User: The target is a universal stress protein from Sporosarcina: MKIAVAVDGSDNSLRATDYAIMLMQQFSGAKLELIHVVDFNKEDERLLKQSPNSLDKYQKKKLQSALKLVKDKGIVAEVTVLQGNPHQQIIKHVNNNEIDHLILSSRGLRLLKNLVMGSVSQKVIKHVNSSVTIIK
The starting design is an 87-residue minibinder: SRRRMIEDLRAHANVLRRAGAEPSARVLERLADAIEAGGDPEEVVAALQHELVGIEVEVARRRRGERVRVREIDLEPIEARRRERAR

In silico complex, binder last:
């Protein structure tokens, strides 16, 4: 049993991570994976291309709260950082790695500031072979 | 498979109960029990969907067989109702 959760540093993705932890504990021998997609089309990620040493700091910031949560629960989680379009990269990764459950957040507080990605979860739901759970 | 659907529903029910959403957890347990007893998943979901608050259950067919999906778990309304009842 392999459960994955998409993480973007938002409070909503942290709630999704907490749900994923509780769900994995319902299955004996379950494994947890945190997936983060770096989207080169966003302003922050363009700046990271101009300063390669900042990529590690960016990744730590985006993953920090989720990693703390899993560590506080005594869980070892795999971390996967992908680059590119979020829905395409998540679909490809999930379908190629035999993931049984994918946990997404439908919207974070950042969606109120960003007009992008309103349909990412719907595109993922349509094309992944796994079970999908969306946390609001 | 039918077995996988039952296991998924019960897993989600356990998570919802731990999160304080006991009414919704009981509905998911009833879904799982009815399917285990031989009920048609689509008919069972259609009959019980109206009892779920902030949760949508869907029976989906994929390459890995027929599966029940739990979609759009909204914990905020459930948490608000929980705090009101606790008072």
């Amino acid at each position: 049993m392999k459960i994955a959760v998409a993480v973007d540093g938002s409070d909503n993705s942290l709630r999704a991570t907490d749900y994923a932890i509780m769900l994995m504990q319902q299955f004996s021998g379950a494994k947890l994976e945190l997936i983060h997609v770096v989207d080169f089309n966003k302003e922050d990620e363009r700046l990271l291309k101009q300063s390669p040493n900042s990529l590690d700091k960016y990744q730590k910031k985006k993953l920090q709260s989720a990693l703390k949560l899993v560590k506080d629960k005594g869980i070892v989680a795999e971390v996967t950082v992908l680059q590119g379009n979020p829905h395409q990269q998540i679909i490809k990764h999930v379908n190629n790695n035999e993931i049984d459950h994918l946990i997404l957040s439908s919207r974070g507080l950042r969606l109120l500031k960003n007009l992008v990605m309103g349909s990412v979860s719907q595109k993922v739901i349509k094309h992944v072979n796994s079970s999908v759970t969306i946390i609001k | 498979s039918r077995r996988r659907m039952i296991e998924d529903l019960r897993a989600h029910a356990n998570v919802l109960r731990r999160a304080g959403a006991e009414p919704s957890a009981r509905v998911l347990e009833r879904l799982a029990d009815a399917i285990e007893a031989g009920g048609d998943p689509e008919e069972v979901v259609a009959a019980l969907q109206h009892e779920l608050v902030g949760i949508e259950v869907e029976v989906a067919r994929r390459r890995r067989g027929e599966r029940v999906r739990v979609r759009e778990i909204d914990l905020e309304p459930i948490e608000a109702r929980r705090r009101e009842r606790a008072r």
How does it sit on the target?

Reply: It uses two surfaces. On the binder's first helix, A11, H12 and V15 rest against a patch formed mainly by target Y19, M22, L23, Q26 and F27. On its second strand, I73 makes backbone hydrogen bonds with target I134 and K136. These structures, and every verdict on whether a mutation helps, hurts or leaves binding alone, are computed rather than measured.

User: What does E72P do?

Reply: The modelled interaction gets much weaker. Binder E72, on the second strand, forms a salt bridge with target K136, whereas the variant has no reliable placement. Proline lacks a backbone NH and fits strands poorly, so it probably disturbs the pairing.

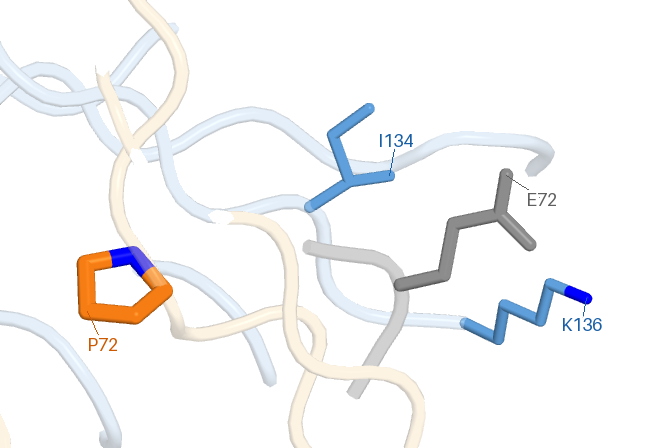
E72P is overlaid on the starting pose near target I134 and K136, with the old side chain gray, the new one orange and target residues blue. Throughout, dashed lines are the polar contacts of just the one model drawn; the text follows the consensus of the predictions, so the two can differ.

User: What about V15W with R69Y?

Reply: By the model, this variant is far less likely to bind. Binder V15 nestles among target Y19, M22, L23 and Q26, while binder R69 hydrogen-bonds to the backbone of target I125 and S130. No convincing complex emerges after the mutations. Tryptophan may be too bulky, but its effect cannot be separated from the tyrosine's.

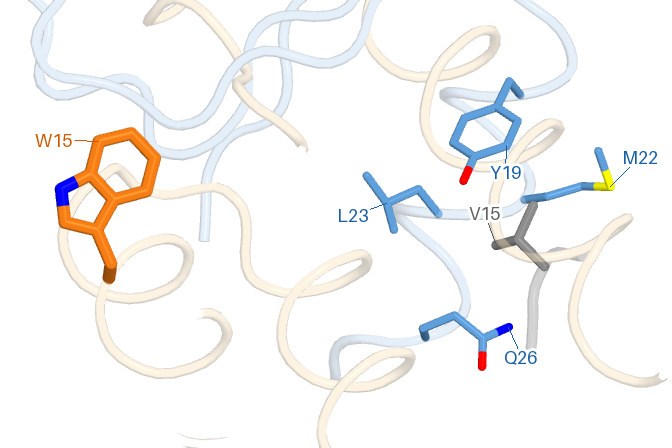
V15W is overlaid on the starting pose among target Y19, M22, L23 and Q26.

User: And A60E with R69L?

Reply: The modelled interaction gets stronger, so this variant becomes the template, the design that further mutations build on. Binder L69 trades arginine's hydrogen bonds for packing against target S131, and E60, on the binder's first strand, now grazes target I125. Binder V70 gains a backbone hydrogen bond to target T133, and binder R4 a salt bridge with target D100. The second strand may settle better, though neither mutation can be credited alone.

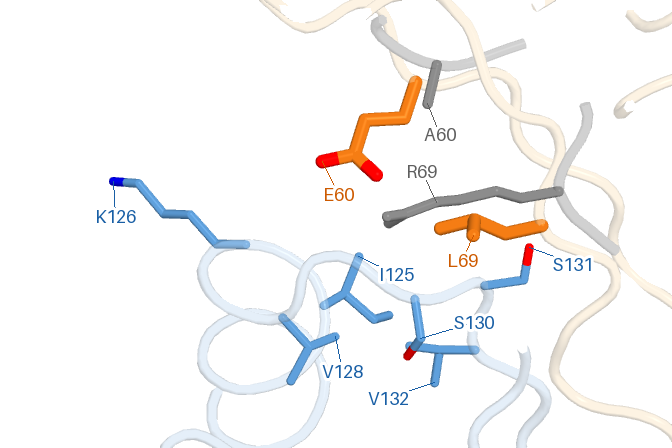
R69L and A60E are shown with target I125, K126, V128, S130, S131 and V132.

User: How does V70A fare?

Reply: Predicted binding is much weaker. The binder shifts, position 70 loses its bond to target T133, and binder D8 and L69 let go of target H101 and S131. Valine's branched side chain favors strand geometry, which alanine may fail to maintain.

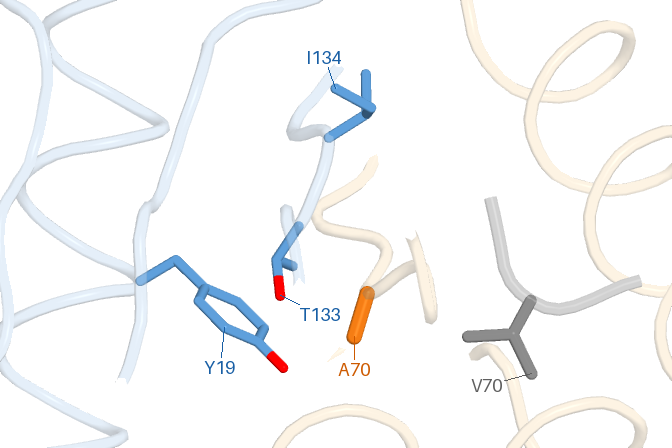
V70A is shown near target Y19, T133 and I134, with the template overlaid on the new pose.

User: What happens with V45R and L52G?

Reply: The modelled interaction weakens sharply. Neither position, in the binder's third helix and a loop, touches the target consistently before or after. Binder L69 and V70 switch their contacts to target V132, which hardly explains so large a drop. Losing two hydrophobic side chains may destabilize the binder's fold.

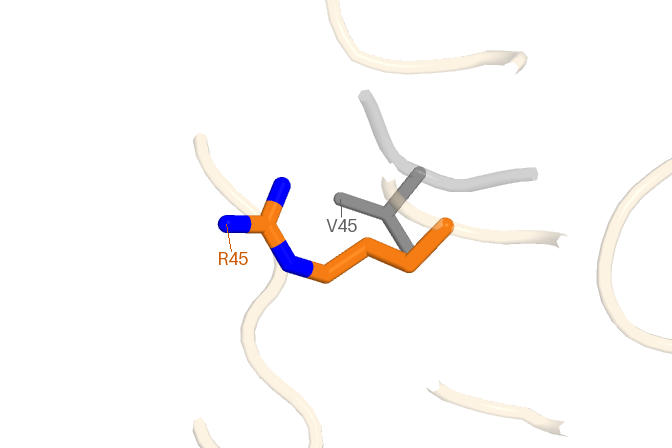
V45R is shown, with no target residue close enough to draw.

User: And E72Q with I73R?

Reply: Predicted binding is about the same, and the template stays. Binder R73 only brushes target K136, giving up isoleucine's backbone pairing and its packing against target Y19, T133 and I135. Binder Q72 loses the salt bridge but pairs with the backbone of target I134 and touches I135. The strand seems to compensate by shifting register.

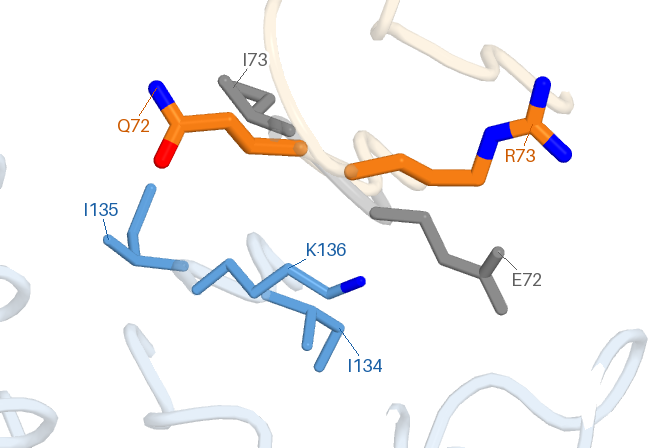
I73R and E72Q are shown by target I134, I135 and K136, with the template overlaid on the new pose.

User: What does A11Y do?

Reply: It makes binding far less likely, by the model. Binder A11 lies against target Q26 and F27, and with tyrosine there the binder finds no dependable position. The helices probably sit too close to admit a ring.

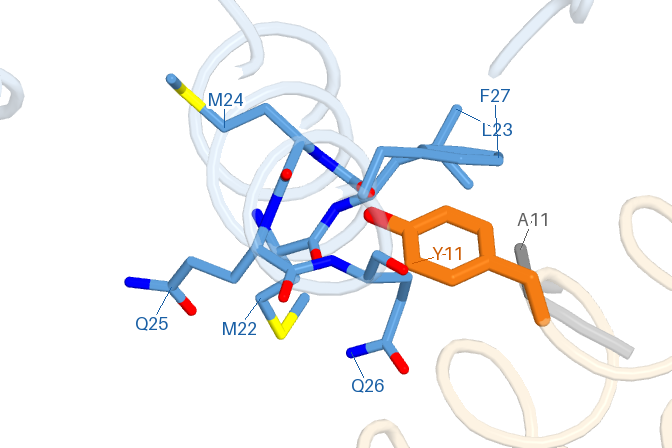
A11Y is overlaid on the template's pose beside target M22 through F27.

User: How about R62F with D74Y?

Reply: The modelled interaction gets weaker. In the template, R62 on the first strand hydrogen-bonds to the backbone of target I125 and V128, which phenylalanine merely skims. Binder Y74 keeps aspartate's contact with target K136 and adds target L112. The lost hydrogen bonds may outweigh that gain, though either mutation could be responsible.

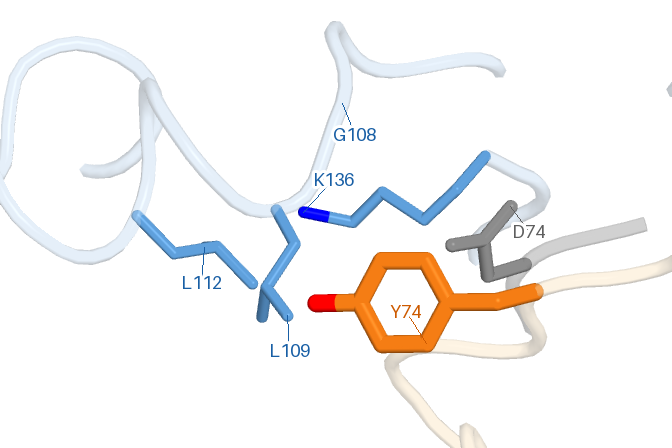
D74Y is shown with target G108, L109, L112 and K136.

User: And R62W alone?

Reply: Binding is again predicted to weaken. Binder W62 leans on target N129 in place of arginine's backbone bonds, and binder V70 loses its bond to target T133. Both aromatic replacements suggest that this stretch of target backbone prefers a flexible side chain with several hydrogen-bond donors.

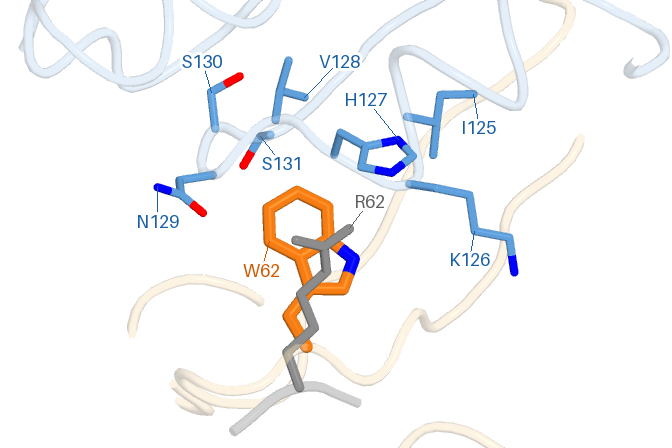
R62W is shown beside target I125 through S131.

User: What comes of A11G?

Reply: The model makes this variant less likely to bind. Glycine has only glancing contact with target L23, Q26 and F27, and binder R18 loses its hydrogen bond to target Q25. Alanine's methyl group probably fills a small space while also steadying the helix.

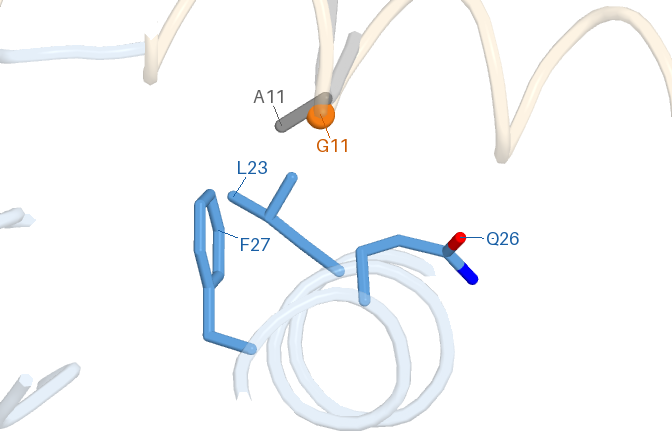
A11G is shown with target L23, Q26 and F27.

User: What about A11Y together with R67H?

Reply: The modelled interaction is much weaker. In the template, A11 meets target Q26 and F27, and second-strand R67 bonds to the backbone of target N129 and S130. The variant cannot be placed with confidence. Since A11Y does that alone, little can be inferred about histidine.

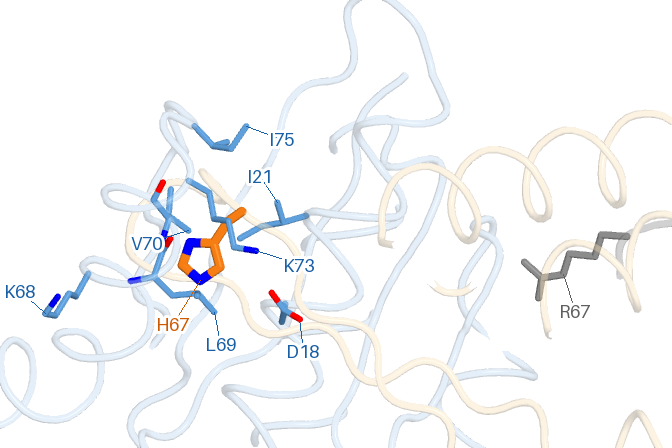
R67H is overlaid on the template's pose, with target residues including D18, I21, K68 and K73.

User: And H12Y with R64H?

Reply: Predicted binding falls steeply. Binder Y12 keeps touching target L23 and bonds to target H101, but loses histidine's contacts with target Y19 and T133. In the binder's loop, H64 still touches target N129 but lacks arginine's hydrogen bond to the backbone of target V128. Either loss could matter.

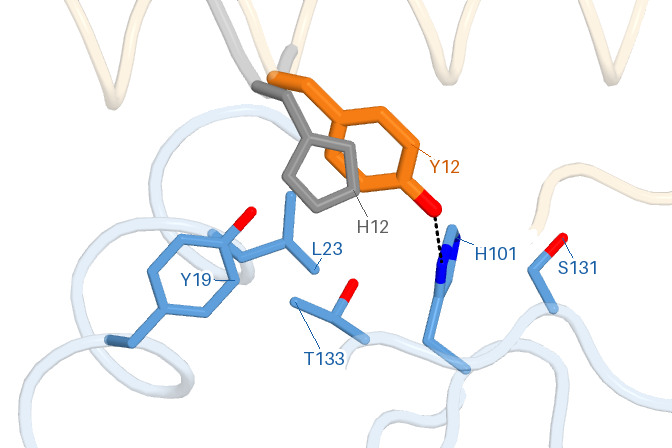
H12Y is shown among target Y19, L23, H101, S131 and T133.

User: How do L31M and L69N fare?

Reply: The modelled interaction strengthens, and both mutations enter the template. Where binder L69 rests on target S131, N69 lies against target V132 and hydrogen-bonds to its backbone. Position 31, in the binder's second helix, has no lasting target contact either way. A short polar side chain plausibly suits the exposed strand edge, although some other contacts lapse and methionine could contribute indirectly.

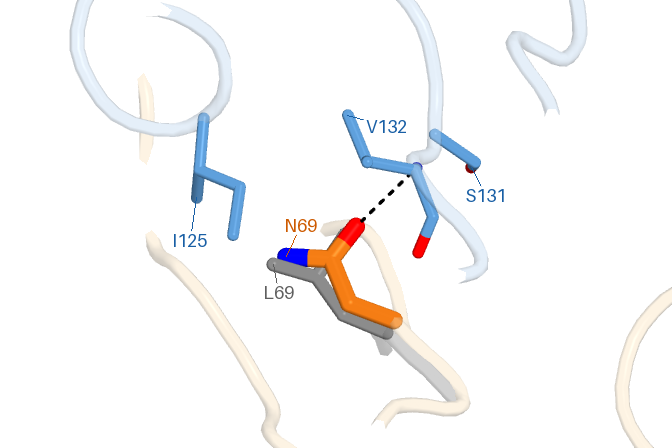
L69N is shown with target I125, S131 and V132.

User: What does E76Q do?

Reply: It leaves predicted binding essentially unchanged and is not kept. In the binder's fourth helix, Q76 reaches target R15, where glutamate has no regular contact. Binder R18 meanwhile loses its bond to target Q25, so the effects may cancel.

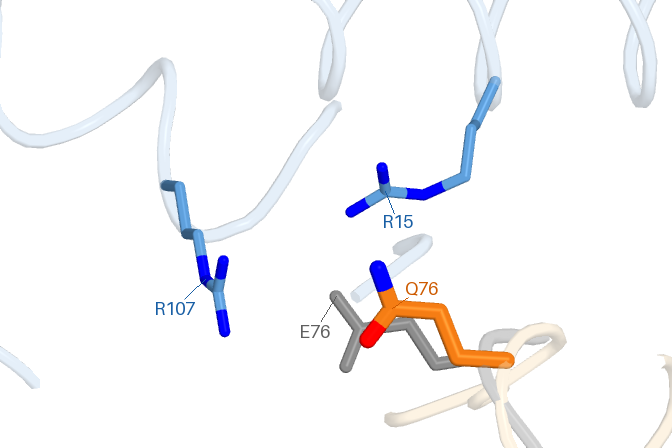
E76Q is shown near target R15 and R107.

User: And R71I?

Reply: This variant is more likely to bind, by the model, and becomes the template. Binder R71 simply rests against target I134, whereas I71 pairs backbone to backbone with target V132 and I134. Isoleucine favors strand geometry, which probably helps align those bonds. Binder R62 also gains contacts with target V128, N129 and S130, while binder N69's side chain releases target V132.

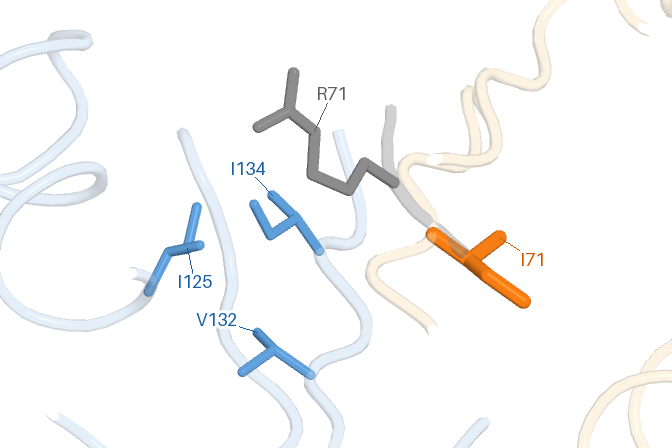
R71I is shown with target I125, V132 and I134.

User: What about R63Q with E72L?

Reply: The modelled interaction holds about level, so the template stays. Binder loop position 63 only grazes target N129 with either residue. Binder L72 keeps glutamate's contact with target I134 and adds target L109, L112 and K136, yet the extra packing brings no evident benefit in this pair.

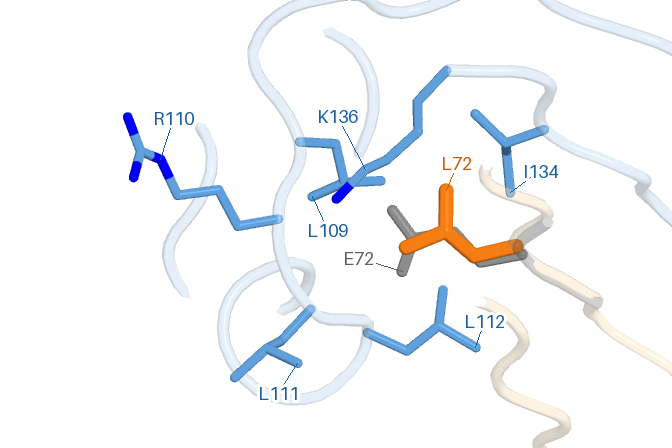
E72L is shown with target L109 through L112, I134 and K136.

User: Which design comes out best overall?

Reply: The one carrying L31M, A60E, R69N and R71I relative to the start: SRRRMIEDLRAHANVLRRAGAEPSARVLERMADAIEAGGDPEEVVAALQHELVGIEVEVERRRRGERVNVIEIDLEPIEARRRERAR
Its modelled interaction is much stronger than the starting design's, and its interface is predicted with confidence.

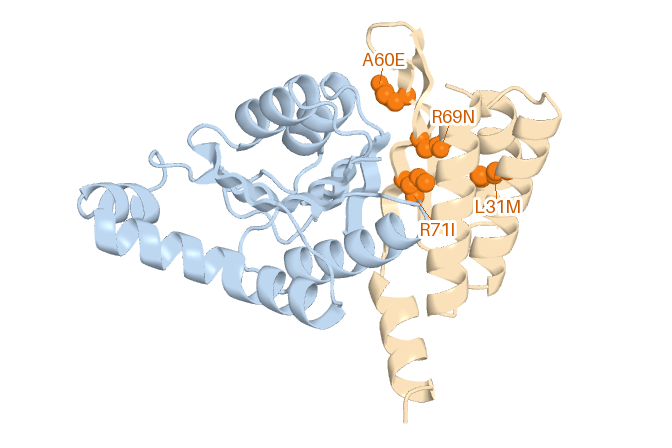
The final complex is shown with the target pale blue, the binder pale orange and side chains that differ from the start as orange spheres.

User: What does this target want from a binder?

Reply: The predictions favor a strand that pairs with the backbone of target V132, I134 and K136, here through binder N69, I71 and I73. Branched, strand-forming side chains suit binder positions 70 and 71. Position 72 accepts glutamine or leucine in the pairs tried, while position 62 prefers arginine, which bonds to the backbone of target I125, V128 and S130.

They also favor a helix fitted closely against target Y19, L23, Q26 and F27, with alanine at binder position 11 and, on evidence from paired mutations only, histidine at 12 and valine at 15. They argue against proline in the pairing strand, alanine at 70, aromatics at 62, tyrosine or glycine at 11, and removing the binder's hydrophobic V45 and L52 together.